The starting design is a nanobody modelled with its CDR2 and CDR3 loops against a helix and adjoining loop of its target, a CdiI immunity protein domain-containing protein from Rossellomorea marisflavi. All structures and binding outcomes here are computer predictions, not measurements.

Target: MNLESKLEMFKYFLECYFNESANYEGLEELVNVFNEEQIDYRIRLYKELTYILNADHIDYAQDFIWIYGKRKMSKDKVYWLIELIQENVKTY

Starting nanobody: EVQLVESGGGLVQAGGSLGLSCSASGLTFSSSAMGWYRQAPGKQREFVARIFTTGLTSYADTVKGRFTISRDNAKNTVYLQMNSLKPEDTAVYYCSSEDYDGNEYWGQGTLVTVSS

In silico complex, binder last:
């Protein structure tokens, strides 16, 4: 299983929530809307983001966000994004 | 000075294959996203493929499954293998380099003509 297939929920979040038309100021609200998704989606998103951090895949995440989220983010912004999502997504 | 120099363009029959190369100098190749764009006569330049330093690739829908981008960091070279070529693939192909700081560089282009 390749790294892209391990990040399917992050891809879904980027394509459907934090997409080309979204902005940084609205991100917390987008995560709150994502909390209406079924629990296994929310748990998967959290775990996928944890995997990015634990395996030090920040460079990969930058490219992944460019491809699926249609934006170039600095590494500091990628860390900020992950932290904000993990602080606000409900895994219970 | 950054220079991107494409080579490998030419005339090929429909259904054929052609490989393009782009040699880069004057930039830190291993930290740049490299790509290919093309421009047909009378049309806007369009994205073809990009390869990132992480190995991720991205392709335009019109070339997926037919074109393959690759890079050789030791040679500072990016490649585009074009298979199953169609007359609509006829264009000038441009090598590009882009980084996260907004720096963008372009080659002069190489002509690919696909005849029926």
């Amino acid at each position: 299983m390749n790294l892209e297939s391990k990040l399917e929920m992050f891809k879904y979040f980027l394509e459907c929530y934090f997409n080309e038309s979204a902005n940084y100021e609205g991100l917390e609200e987008l995560v709150n809307v994502f909390n209406e998704e079924q629990i296994d989606y929310r748990i998967r998103l959290y775990k996928e983001l944890t995997y990015i951090l634990n395996a030090d895949h920040i460079d990969y995440a930058q490219d992944f966000i460019w491809i699926y989220g249609k934006r170039k983010m600095s590494k500091d912004k990628v860390y900020w994004l992950i932290e904000l999502i993990q602080e606000n997504v409900k895994t219970y | 000075e950054v220079q991107l120099v494409e080579s490998g363009g030419g005339l090929v029959q429909a259904g054929g294959s052609l490989g393009l190369s782009c040699s880069a100098s004057g930039l830190t190749f291993s930290s740049s996203a490299m790509g290919w764009y093309r421009q047909a006569p009378g049309k806007q330049r369009e994205f073809v493929a990009r390869i990132f330093t992480t190995g991720l690739t991205s392709y335009a829908d019109t070339v997926k499954g037919r074109f393959t981008i690759s890079r050789d960091n030791a040679k500072n070279t990016v490649y585009l293998q074009m298979n199953s070529l169609k007359p609509e693939d006829t264009a000038v192909y441009y090598c590009s380099s882009e980084d996260y700081d907004g720096n963008e560089y372009w080659g002069q282009g190489t002509l690919v003509t696909v005849s029926s």

Numbering runs sequentially along each chain, without an antibody scheme. The binder's Ala33, Arg50, Phe52, Glu98 and Tyr100 gather around target Trp66, while its Phe52, Leu56 and Ser58 cover target Ile67. Binder Thr54 and Tyr100 hydrogen-bond to target Asp63, and Glu98 forms a salt bridge with target Lys72. All replacements are in the binder.

## Trial 1

Leu56 to Arg comes with Tyr100 to Phe. The leucine lies against target Tyr60, Asp63 and Ile67; the tyrosine touches target Trp66 and Lys72 and hydrogen-bonds to Gln62 and Asp63. Predicted affinity is far lower, with no reliable pose. Burying a charge or losing the hydroxyl could be responsible.

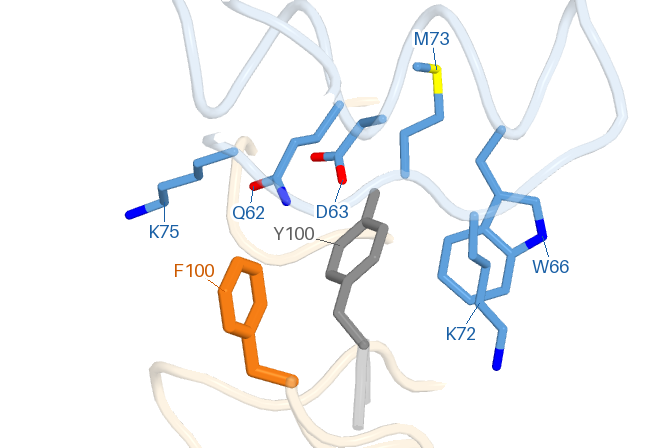
Tyr100 to Phe, overlaid on the earlier pose near target Gln62, Asp63 and Trp66, with the old side chain gray, the new orange and the target's residues blue. Dashes in these pictures mark polar contacts in a single prediction; the text goes by what most predictions agree on, which may be fewer bonds.

## Trial 2

Thr54 to Tyr and Leu56 to Met alter two residues touching target Tyr60 and Asp63. The predicted effect is strongly negative, and the binder's placement becomes uncertain. Tyrosine may be too large to reproduce threonine's hydrogen bond, though methionine could share the blame.

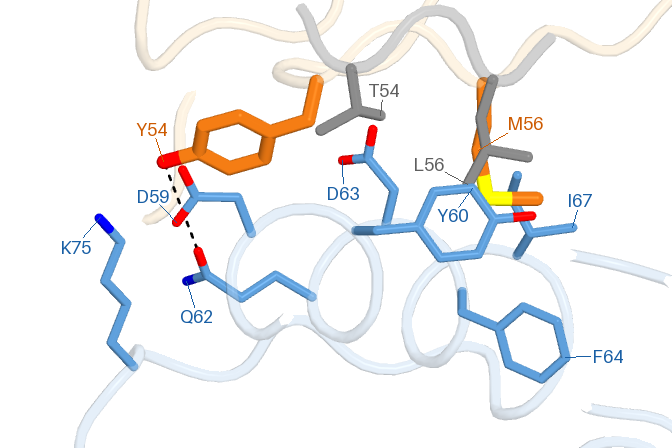
Thr54 to Tyr and Leu56 to Met beside target Tyr60, Asp63 and Ile67.

## Trial 3

Phe52 to Met is paired with Ser58 to Asp. The ring contacts target Asp63, Trp66 and Ile67, the serine only Ile67. Predicted affinity is higher, and this becomes the current lead. Both positions keep their partners, and binder Thr54 gains a backbone hydrogen bond to Asp63. Flexible methionine may let CDR2 settle closer, but the aspartate could also contribute.

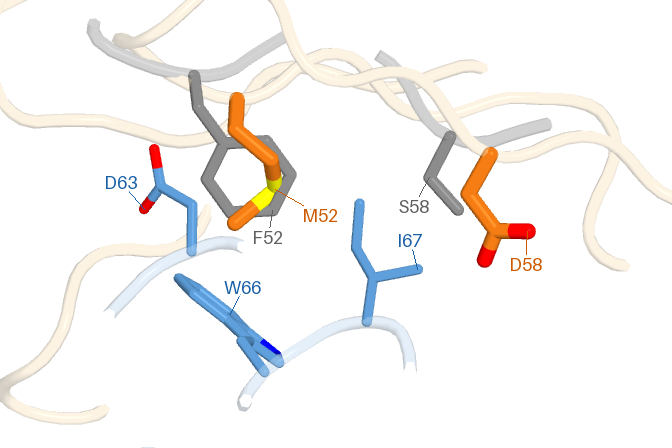
Phe52 to Met and Ser58 to Asp with target Asp63, Trp66 and Ile67.

## Trial 4

Thr54 to Arg changes a residue that nestles against target Asp59, Tyr60 and Asp63, now bonding twice to the last. The predicted effect is sharply negative, leaving no dependable pose. Despite the acidic surroundings, a short hydrogen-bonding side chain seems to fit better than a long positive one.

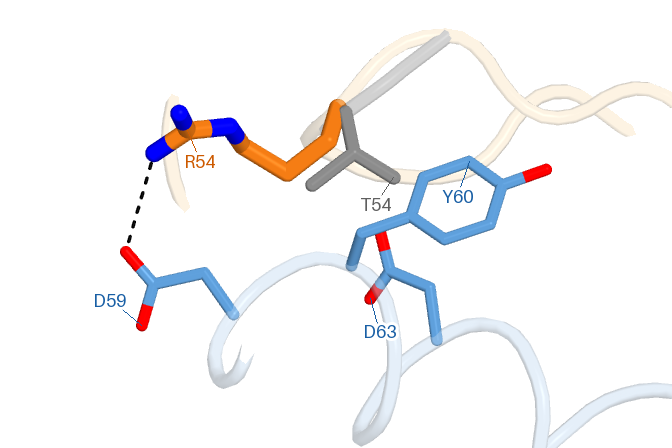
Thr54 to Arg near target Asp59, Tyr60 and Asp63.

## Trial 5

Met52 to Glu puts an acid where methionine meets target Asp63, Trp66 and Ile67. Predicted affinity is much lower, and no convincing complex emerges. A carboxylate would probably lose hydration against the two nonpolar side chains while being repelled by Asp63.

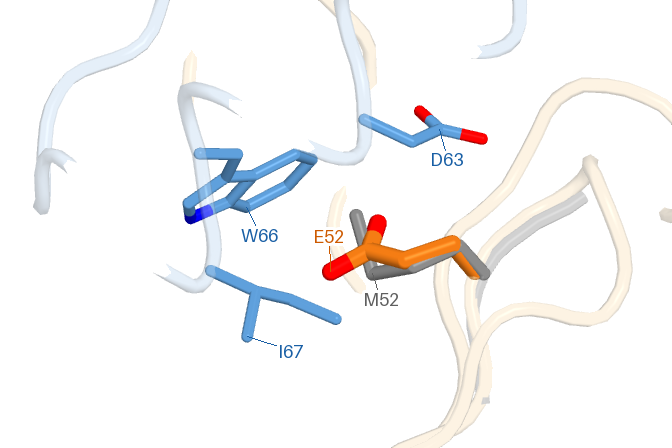
Met52 to Glu, overlaid on the earlier pose by target Asp63, Trp66 and Ile67.

## Trial 6

Tyr100 to Lys removes the ring lying against target Gln62, Trp66 and Lys72. The result is far lower predicted affinity and an unresolved pose. Lysine could in principle pair with target Asp63, but it lacks the broad, flat surface that presumably suits Trp66.

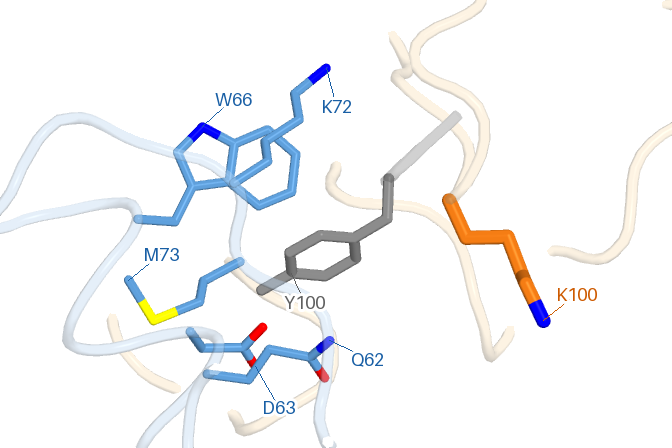
Tyr100 to Lys, overlaid on the earlier pose by target Asp63, Trp66 and Lys72.

## Trial 7

Tyr100 to Asp replaces the same tyrosine, whose hydrogen bonds reach the target backbone at Gln62 and Asp63 and the Asp63 side chain. The predicted effect is strongly negative, without a trustworthy pose. Aspartate is probably too short, and when charged it cannot donate a hydrogen bond.

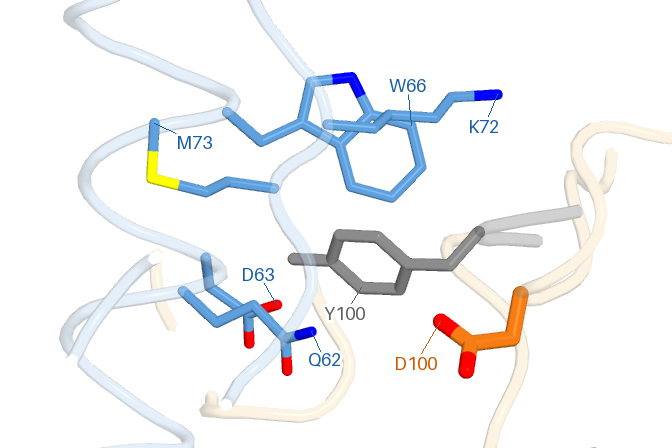
Tyr100 to Asp, overlaid on the earlier pose by target Gln62, Asp63 and Trp66.

## Trial 8

Thr57 to Lys accompanies Tyr100 to Ile. The threonine only grazes target Ile67, whereas the tyrosine spans target Gln62, Asp63, Trp66 and Lys72. Predicted affinity comes out far lower, and the binder cannot be placed reliably. Losing tyrosine's hydrogen bonds is a plausible cause, although the lysine may add to it.

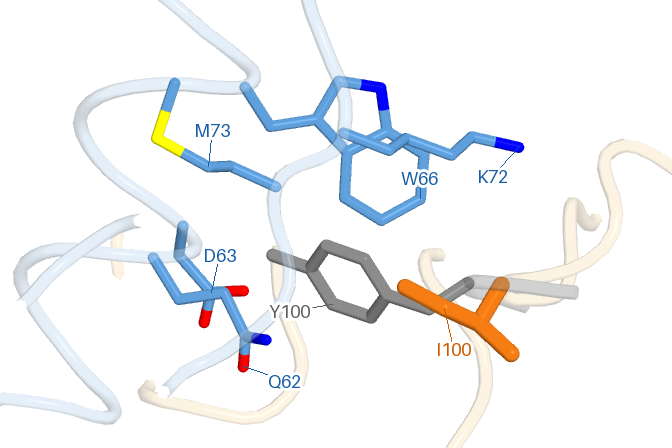
Tyr100 to Ile among target Gln62, Asp63, Trp66 and Lys72.

## Trial 9

Tyr100 to His offers another polar ring where tyrosine leans on target Trp66 and bonds to Asp63. The predicted effect is heavily negative, with the pose in doubt. Histidine can donate a hydrogen bond, but probably cannot reach as far as the tyrosine hydroxyl.

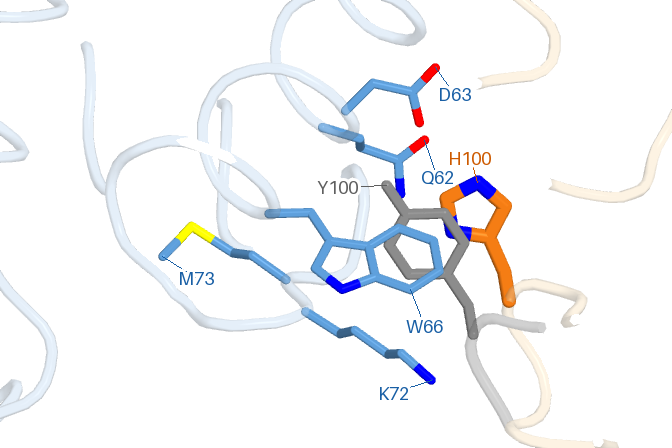
Tyr100 to His beside target Gln62, Asp63 and Trp66.

## Trial 10

Leu56 to Arg now comes alone. In the current lead, the leucine contacts target Glu4, Tyr60, Asp63, Phe64 and Ile67. Predicted affinity is much lower, and no clear binding mode remains. The patch has acidic neighbours, but its nonpolar core apparently tolerates a charge poorly, which may also help explain the first trial.

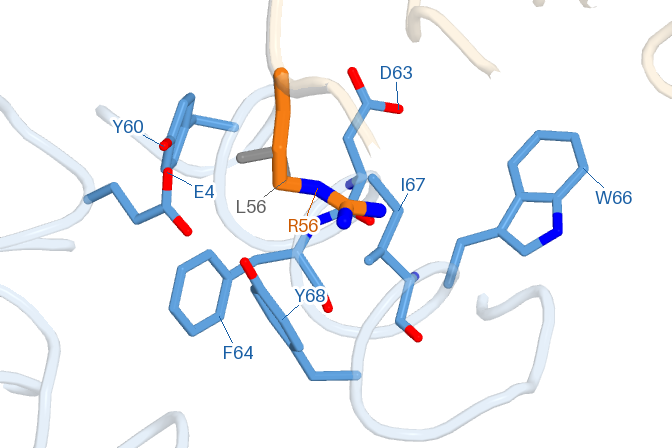
Leu56 to Arg, overlaid on the earlier pose by target Tyr60, Phe64 and Ile67.

## Trial 11

Ser32 to Tyr in CDR1 joins Asp99 to Asn in CDR3. The serine has no consistent target contact; the aspartate makes a backbone hydrogen bond to target Lys72. The predicted effect is positive, and both replacements enter the current lead. Tyr32 finds no steady partner and Asn99 keeps the same bond, so the contacts do not explain the gain.

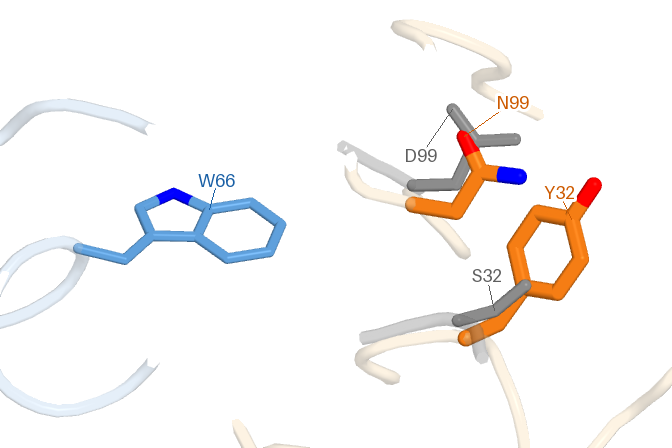
Ser32 to Tyr and Asp99 to Asn with target Trp66.

## Trial 12

Thr53 to Pro changes a CDR2 residue that just brushes target Asp63. Predicted affinity is higher, so proline joins the current lead. Its contact is equally marginal. Because proline restricts the backbone, it may hold binder Met52 and Thr54 in a useful conformation.

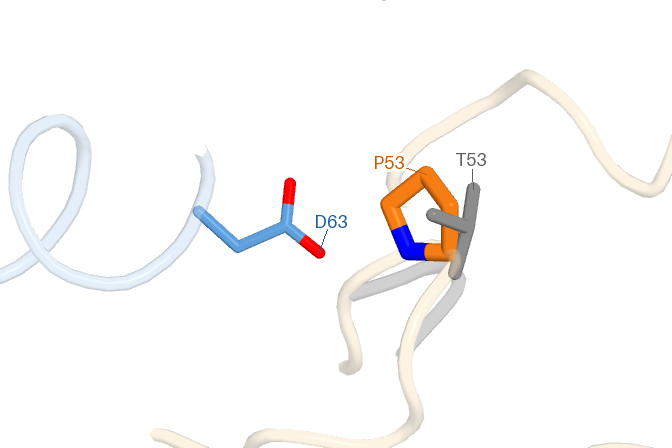
Thr53 to Pro near target Asp63.

## Trial 13

Met52 to Phe restores the original ring where methionine touches target Asp63, Trp66 and Ile67. The predicted effect is negative. Phenylalanine keeps those partners, but binder Thr54 and Asn99 lose their backbone hydrogen bonds, and Leu56 loses contact with target Glu4. The rigid ring may shift the binder's seating, which supports a role for methionine in the third trial.

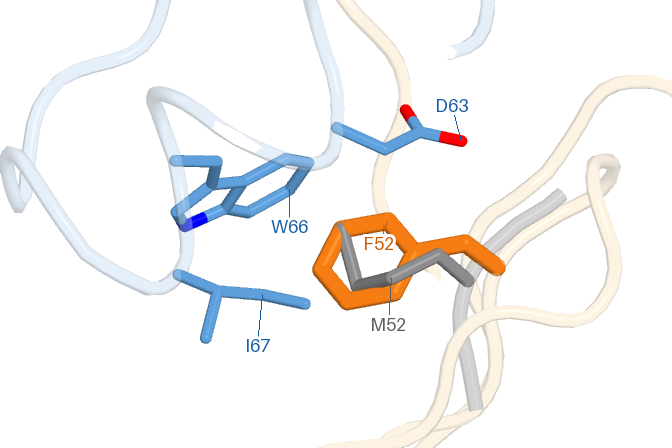
Met52 to Phe against target Asp63, Trp66 and Ile67.

## Trial 14

Tyr100 to Ile, this time alone, removes the side chain bonding to target Gln62 and Asp63. Predicted affinity is lower. Isoleucine still rests against target Gln62, Trp66 and Lys72, but tyrosine's hydrogen bonds disappear, as does binder Asn99's bond to Lys72. Nonpolar packing appears to do only part of tyrosine's job.

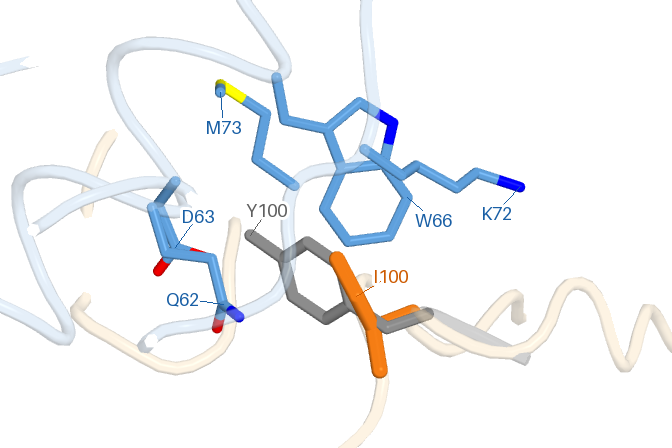
Tyr100 to Ile with target Gln62, Asp63, Trp66 and Lys72.

## Trial 15

Gly102 to Leu adds a side chain where CDR3 skims target Lys72. The predicted effect is strongly negative. Leucine makes no lasting target contact, and binder Asn99 loses its bond to Lys72. Glycine may permit a loop shape that larger residues disfavor.

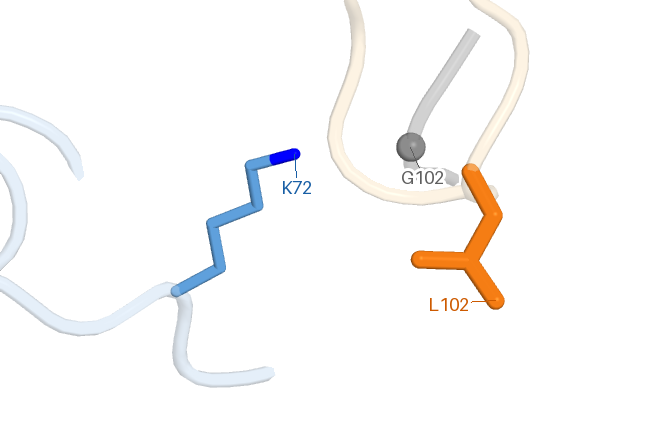
Gly102 to Leu near target Lys72.

## Trial 16

Leu56 to Phe and Gly102 to Asp change the residue covering target Tyr60, Phe64 and Ile67 and the one beside target Lys72. Predicted affinity is far lower. Phe56 keeps target Glu4, Tyr60 and Ile67 and gains Tyr68, but loses Asp63 and Phe64. Binder Asp102 forms a salt bridge with Lys72, perhaps outweighed by poorer packing at 56, the loss of glycine, or both.

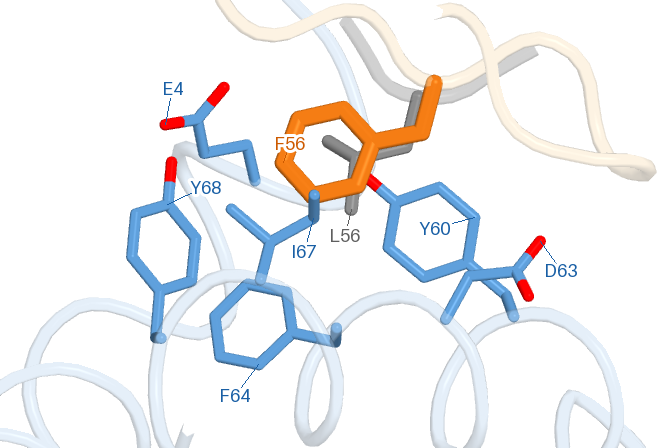
Leu56 to Phe among target Tyr60, Phe64, Ile67 and Tyr68.

## Trial 17

Asn99 to Arg lengthens the residue making a backbone hydrogen bond to target Lys72. A large negative effect is predicted. Arginine only grazes target Trp66 and Lys72, the bond is gone, and binder Tyr100 loses its bond to the backbone of target Gln62. Bulk or repulsion from Lys72 may displace CDR3.

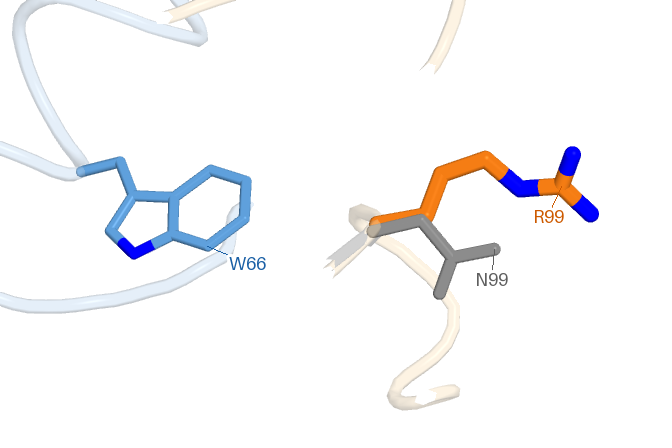
Asn99 to Arg beside target Trp66.

## Trial 18

Asp58 to Tyr enlarges a residue resting on target Ile67. Predicted affinity is much lower, with no credible pose. Serine and aspartate both fit here, suggesting that there is room only for a small side chain.

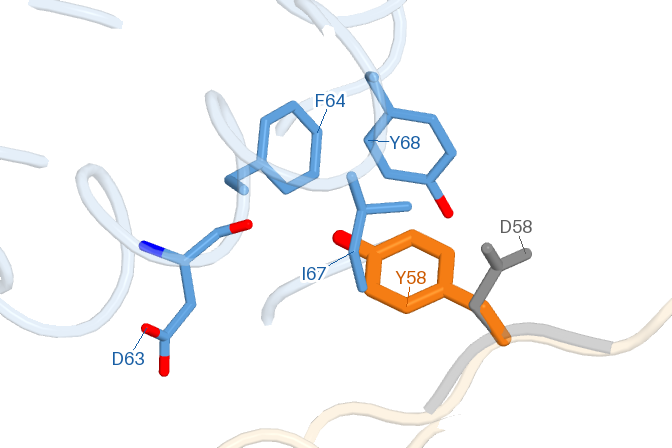
Asp58 to Tyr, overlaid on the earlier pose by target Phe64, Ile67 and Tyr68.

## What the predictions favor

The best design comes from trial 12 and carries Ser32 to Tyr, Phe52 to Met, Thr53 to Pro, Ser58 to Asp and Asp99 to Asn. Its predicted affinity is far higher than the starting design's, though confidence in the modelled interface is moderate.

Final nanobody: EVQLVESGGGLVQAGGSLGLSCSASGLTFSSYAMGWYRQAPGKQREFVARIMPTGLTDYADTVKGRFTISRDNAKNTVYLQMNSLKPEDTAVYYCSSENYDGNEYWGQGTLVTVSS

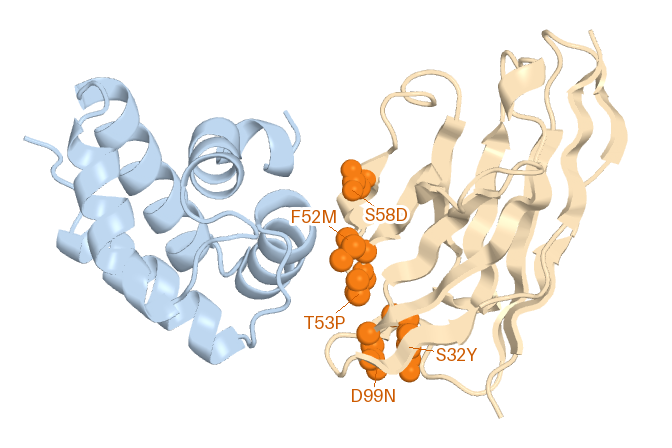
The final complex, with the target pale blue, the binder pale orange and side chains that differ from the start as orange spheres.

The predictions favor a binder that covers target Trp66 and Ile67 while hydrogen-bonding to Asp63. In CDR2, that means flexible, nonpolar Met52, short, hydroxyl-bearing Thr54, aliphatic Leu56 and a small residue at 58, with Pro53 possibly steadying the loop. In CDR3, Tyr100 supplies both packing and hydrogen bonds, Glu98 and Asn99 engage target Lys72, and position 102 is best left as glycine. The things to avoid are charges at binder positions 52, 56 and 100 and bulk at 54, 58, 99 and 102, even where an opposite charge or a nonpolar patch lies nearby.